Student: The target is a DUF2513 domain-containing protein from Nitrospira: MTMSIAIDRAHIQRVLTALRERGTRCPLESIEGLCSDLTTDQIFLAVDYLTRKGQVCLTLDTDRNYWVQA

The starting binder is a nanobody: QVQLQESGGGLVQPGSSLRLSCAASGFTFAEYIMHWVRQAPGKGPEWVSIIFGGTGLENYATSVKGRFSISRDNPSKTLYLQMNSLRPEDSAVYYCARAVEYFDDNDTVIAAFDYRGQGTQVTVSS

Where do they meet?

Tutor: Numbering sequentially along each chain, the binder's CDR2 lies against the target helix carrying F44, L45 and D48. CDR3 pairs its backbone with target I5, I7 and R9, while framework residues V37 and W47 touch target M3. Nothing here is measured in a lab: both the structures and the effects come from a prediction model.

Student: What does E58F do in CDR2?

Tutor: Binder E58 only grazes target F44, and the mutant is expected to bind about as well as the start, which remains our reference. The new ring rests on target R64 and Y66. Nearby, a hydrogen bond to target Y66 forms while others to D48 and D41 are lost, so gains and losses may cancel.

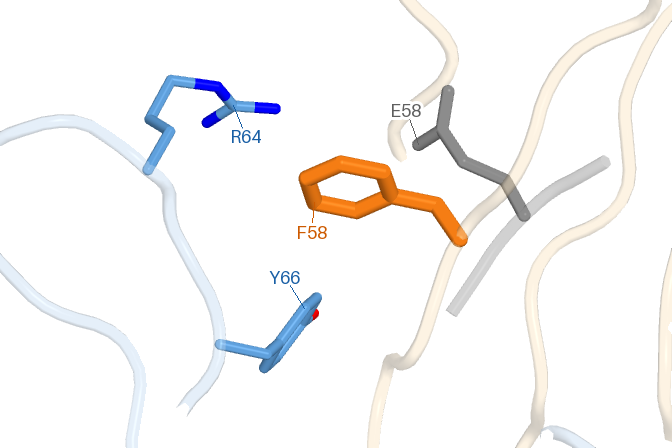
E58F beside target R64 and Y66, with the old side chain gray, the new one orange and the target's residues blue. In every panel, a dashed line is a polar contact in that particular model; the text follows the consensus of the predictions, so the two can differ.

Student: And E58Y+D107E?

Tutor: This also changes D107 in CDR3, which holds target R9 through a backbone hydrogen bond, packing and a salt bridge. Predicted binding is essentially unchanged. Y58 hardly reaches target F44, and E107 keeps the backbone bond and packing without the salt bridge. CDR2 also loses its backbone bonds to target D48, apparently at little net cost.

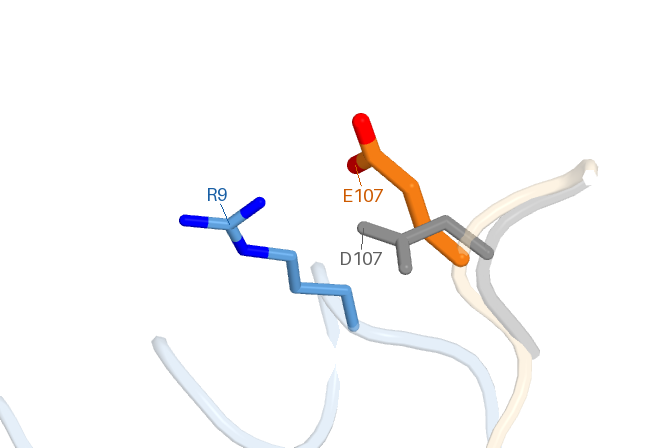
D107E with target R9.

Student: What about E101Q?

Tutor: Binder E101 in CDR3 touches target L45 and forms a salt bridge with R52, but sits near the similarly charged D48. The mutation is expected neither to help nor to hurt. Q101 still touches L45 and hydrogen-bonds to R52, as does the backbone of binder E31. Removing the charge probably gives up an attraction and a repulsion together.

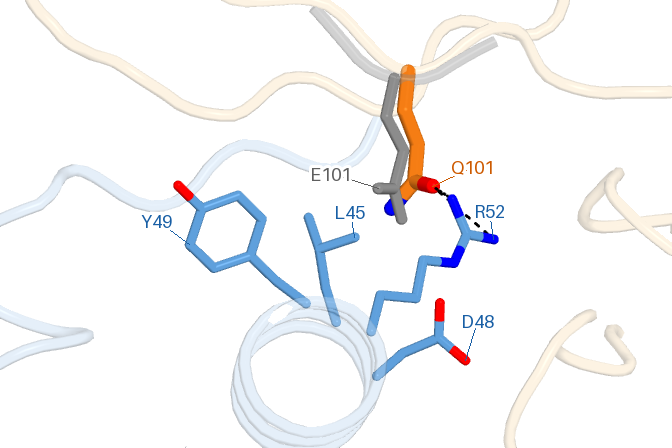
E101Q among target L45, D48, Y49 and R52.

Student: How does A111I fare?

Tutor: A111 in CDR3 pairs its backbone with target I5 and sets its methyl group against L45. The mutant is expected to be a weaker binder. It has no reliably predicted placement, so I can only infer that a branched side chain is too bulky between the target's strand and helix.

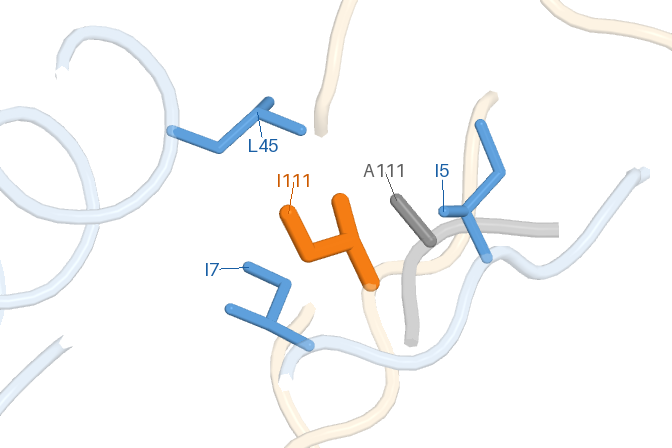
A111I with target I5, I7 and L45.

Student: And next door, A112P?

Tutor: Binder A112 merely brushes target M3 and S4. Binding is predicted to stay about level. Proline makes similarly faint contact, now including target T2, while binder A111 loses its packing against L45. This peripheral position seems to tolerate a more constrained backbone.

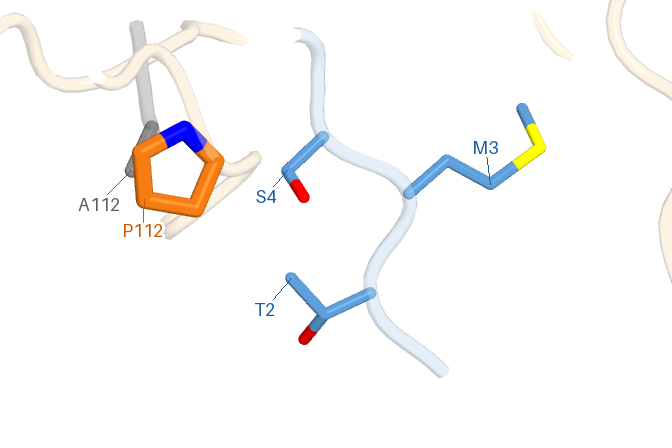
A112P near target T2, M3 and S4.

Student: What happens with F52I?

Tutor: The ring of F52 in CDR2 lies across target F44, L45 and D48. This mutation is predicted to diminish binding. The model gives no trustworthy arrangement to inspect, but isoleucine, though hydrophobic, probably cannot cover this helix face as a flat aromatic ring does.

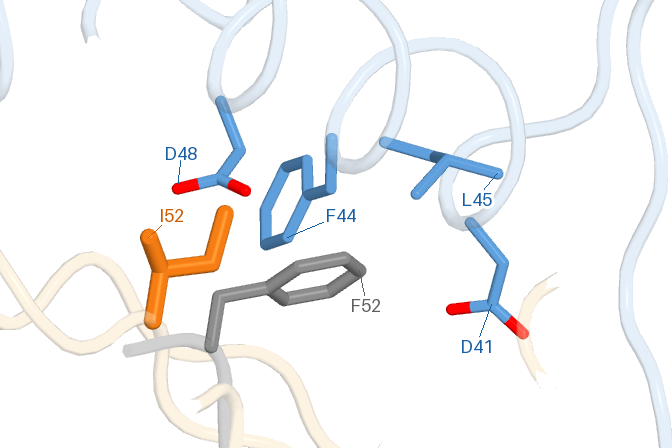
F52I with target D41, F44, L45 and D48.

Student: What about F52R+L57Y?

Tutor: Along with that ring, this replaces binder L57, which nestles among target L28, F44, V47, L58 and Y66. The pair is expected to hurt, and the resulting contacts are too uncertain to describe. Arginine may bring charge onto a largely nonpolar patch, or tyrosine may crowd the leucine's niche. Neither can be blamed separately.

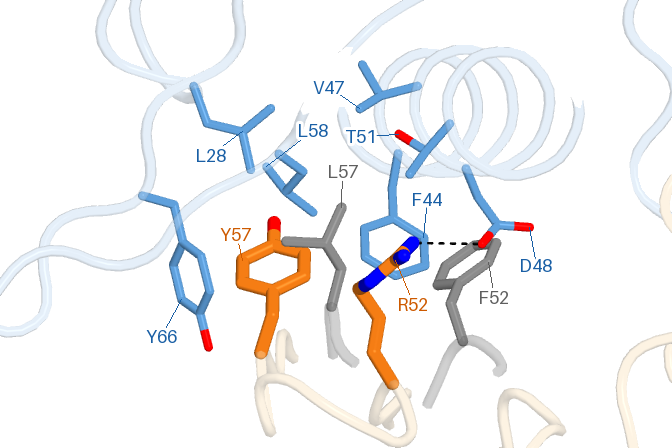
F52R+L57Y with target L28, F44, V47, D48, T51, L58 and Y66.

Student: What does D107E do alone?

Tutor: Binder D107 has its backbone bond, packing and salt bridge with target R9. The mutant is expected to match the reference, which is still the starting design. Glutamate preserves all these interactions here, perhaps because the flexible arginine accommodates a longer partner.

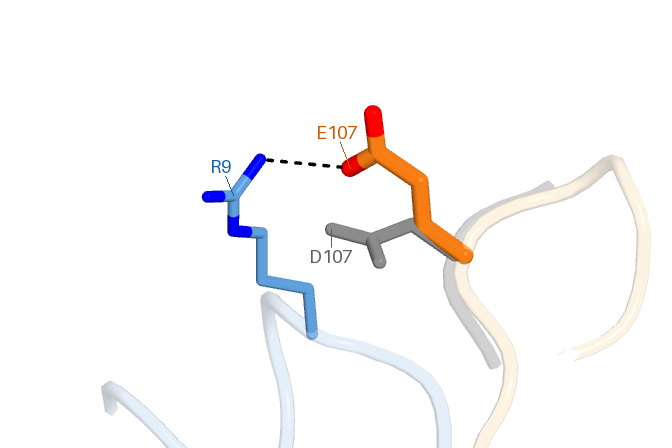
D107E next to target R9.

Student: And T108V?

Tutor: T108 in CDR3 lies against target A6 and D8. Swapping its hydroxyl for a methyl is predicted to make little difference. Valine contacts target I7 instead, and binder V109 loses its packing with target Y49. Threonine and valine both suit an extended backbone, which may explain the tolerance.

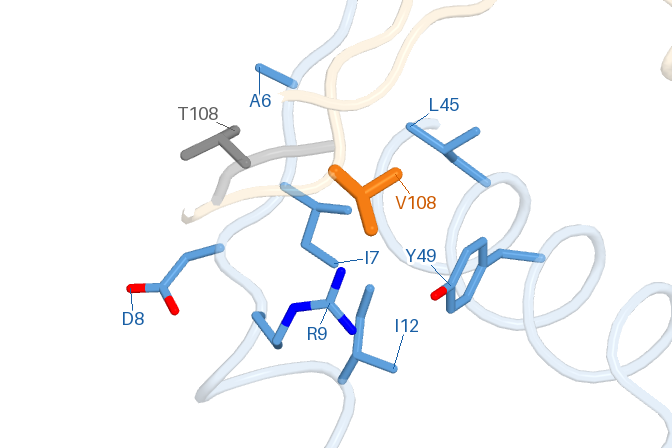
T108V with target A6, I7, D8, R9, I12, L45 and Y49.

Student: How about E58D+A111I?

Tutor: Binder E58 scarcely meets target F44, whereas A111 bonds to the I5 backbone and touches L45. This mutant is expected to be a weaker binder, and the model cannot place it with confidence. Since A111I is also unfavorable alone, crowding at 111 is the likeliest cause. The effect of E58D itself is unknown.

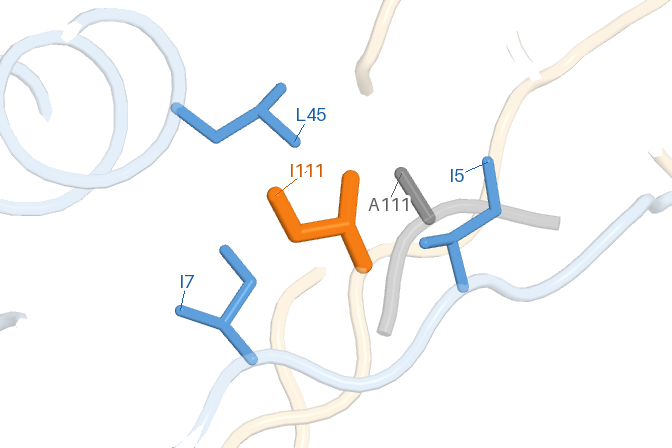
A111I beside target I5, I7 and L45.

Student: What does G54F do?

Tutor: G54 in CDR2 offers just a backbone hydrogen bond to target D48. The mutation is predicted to boost binding, and this mutant becomes the reference. F54 retains that bond and lays its ring against target T51 and R52. It probably buries helix surface that glycine leaves uncovered, since even these polar residues have nonpolar portions.

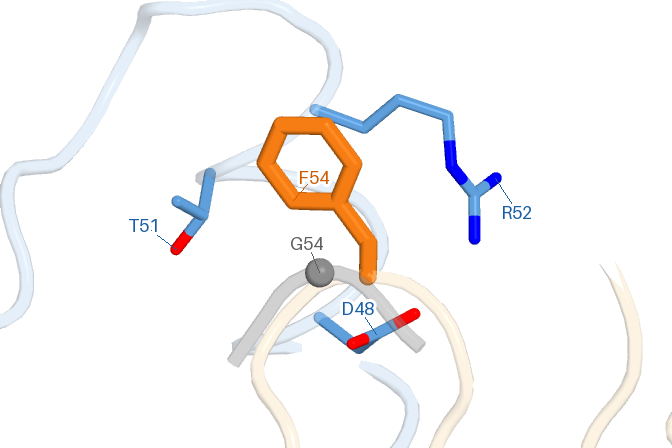
G54F with target D48, T51 and R52.

Student: On that background, what about V109L?

Tutor: V109 in CDR3 pairs its backbone with target I7, and its side chain meets I12, L45 and Y49. The mutant is expected to be a much stronger binder, so the reference now carries G54F+V109L. Leucine keeps those contacts and also packs against I7. Around it, binder F103, T108 and I110 gain packing with target R9, I7 and A6, respectively. The extra carbon likely fills the hydrophobic pocket more completely and settles the loop along the target strand.

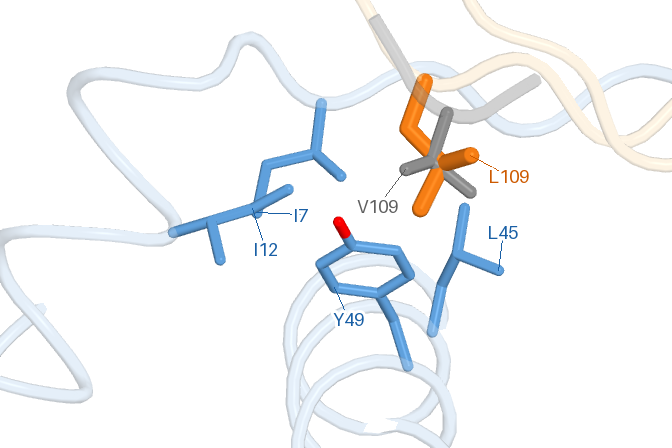
V109L among target I7, I12, L45 and Y49.

Student: And T108K+L109M?

Tutor: In the reference, binder T108 touches target A6, I7 and D8, while L109 sits among I7, I12, L45 and Y49. Together the mutations are predicted to diminish binding, so neither is kept. K108 packs only against D8, and M109 keeps its backbone bond to I7 but stops packing on it. Long, flexible side chains may fit less snugly here, though either mutation or both could be responsible.

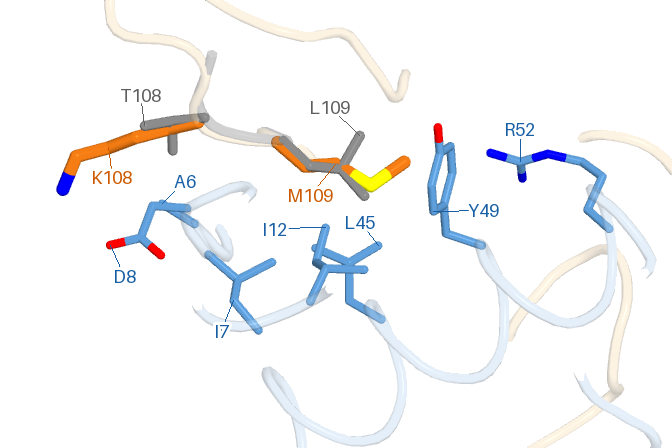
T108K+L109M with target A6, I7, D8, I12, L45, Y49 and R52.

Student: How does F52Y compare?

Tutor: Binder F52 still covers target F44, L45 and D48. No real change in binding is expected, and the reference stands. Tyrosine keeps that packing and adds a hydrogen bond to the backbone of target D41, which may only repay the cost of taking its hydroxyl out of water. Set beside the isoleucine result, this suggests that the aromatic ring is what matters.

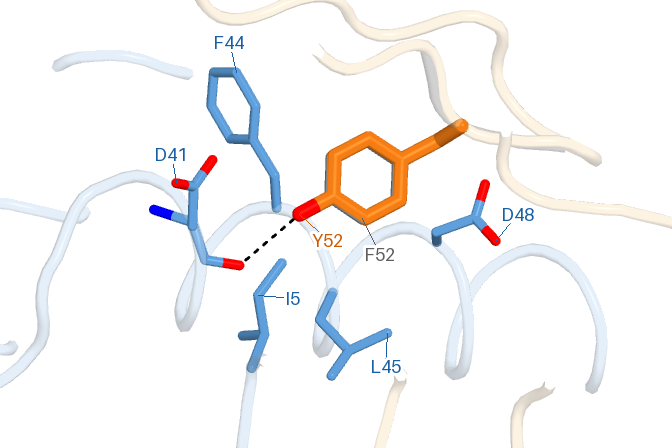
F52Y with target I5, D41, F44, L45 and D48.

Student: What about G53A+F113I?

Tutor: G53 in CDR2 lightly touches target D48. F113 in CDR3 rests on target M1 and M3 and shares a backbone bond with M3. The pair is expected to help, and both mutations join the reference. A53 still only grazes D48, and I113 keeps just the M3 packing, so their own contacts don't explain the gain. Elsewhere, binder F52, F54 and T55 add packing with target I5, D48 and V47, respectively. CDR2 may be seated more closely, but neither mutation can take the credit alone.

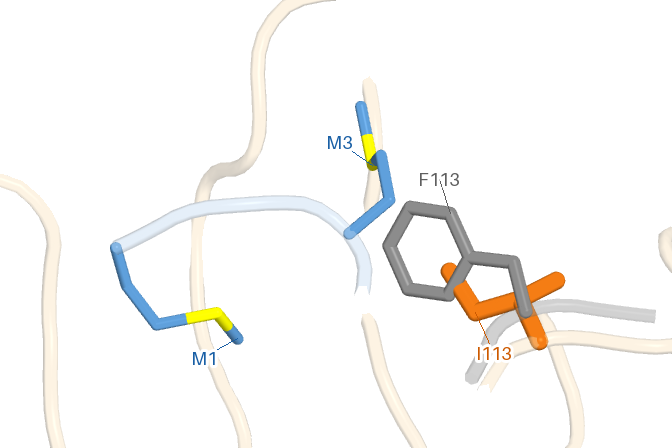
F113I with target M1 and M3.

Student: And D107Y?

Tutor: Binder D107 still meets target R9 with a backbone bond, packing and a salt bridge. Predicted binding is about the same, so the reference keeps aspartate. Y107 retains only the backbone bond, and binder T108 and I110 lose their packing with target I7 and A6. As with glutamate, the backbone pairing survives, which suggests it matters more than the salt bridge.

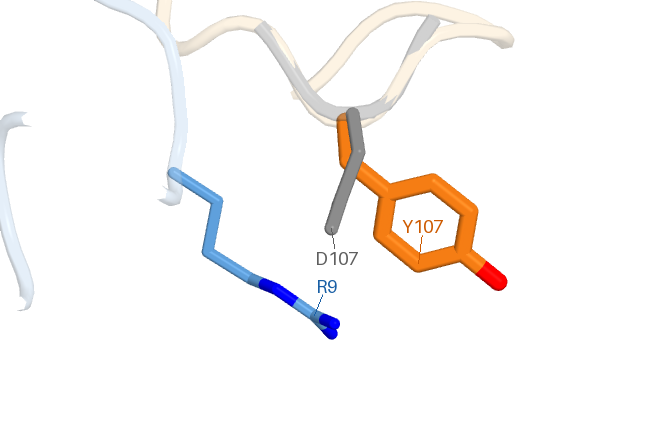
D107Y beside target R9.

Student: Which design comes out best overall?

Tutor: The one carrying G53A+G54F+V109L+F113I, which is expected to be a far stronger binder than the start and has a confidently modelled interface: QVQLQESGGGLVQPGSSLRLSCAASGFTFAEYIMHWVRQAPGKGPEWVSIIFAFTGLENYATSVKGRFSISRDNPSKTLYLQMNSLRPEDSAVYYCARAVEYFDDNDTLIAAIDYRGQGTQVTVSS

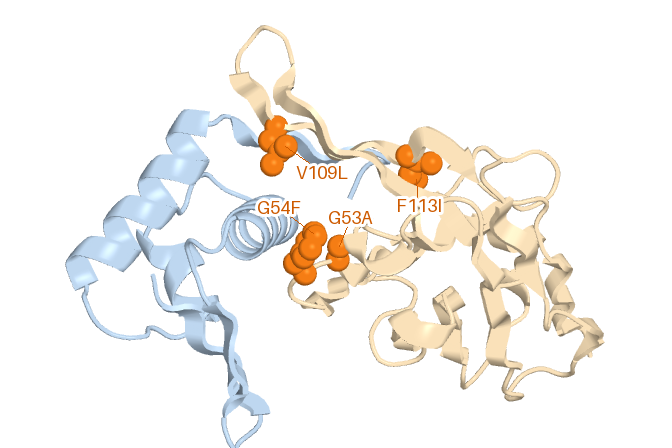
The whole final complex, with the target pale blue, the binder pale orange and side chains that differ from the start as orange spheres.

Student: So what does this target want from a binder?

Tutor: The predictions favor backbone pairing supported by closely fitted hydrophobic side chains. In CDR3, binder positions 107, 109 and 111 pair with target R9, I7 and I5. Leucine at 109 gives the largest predicted gain, reaching target I7, I12, L45 and Y49, while 111 does better with a small alanine.

In CDR2, they favor an aromatic ring at 52 over target F44 and L45, and phenylalanine at 54 against T51 and R52. The best design also keeps binder T55 hydrogen-bonded to target D48 and binder L57 in its hydrophobic niche. Alanine at 53 and isoleucine at 113 are supported only as a pair.

The predictions argue against isoleucine at binder 52 or 111, and against the combinations F52R+L57Y and T108K+L109M. Binder positions 58, 101, 107 and 112 accept the single mutations tried without benefit, so fit at the packed positions appears to count for more than charge around the edges.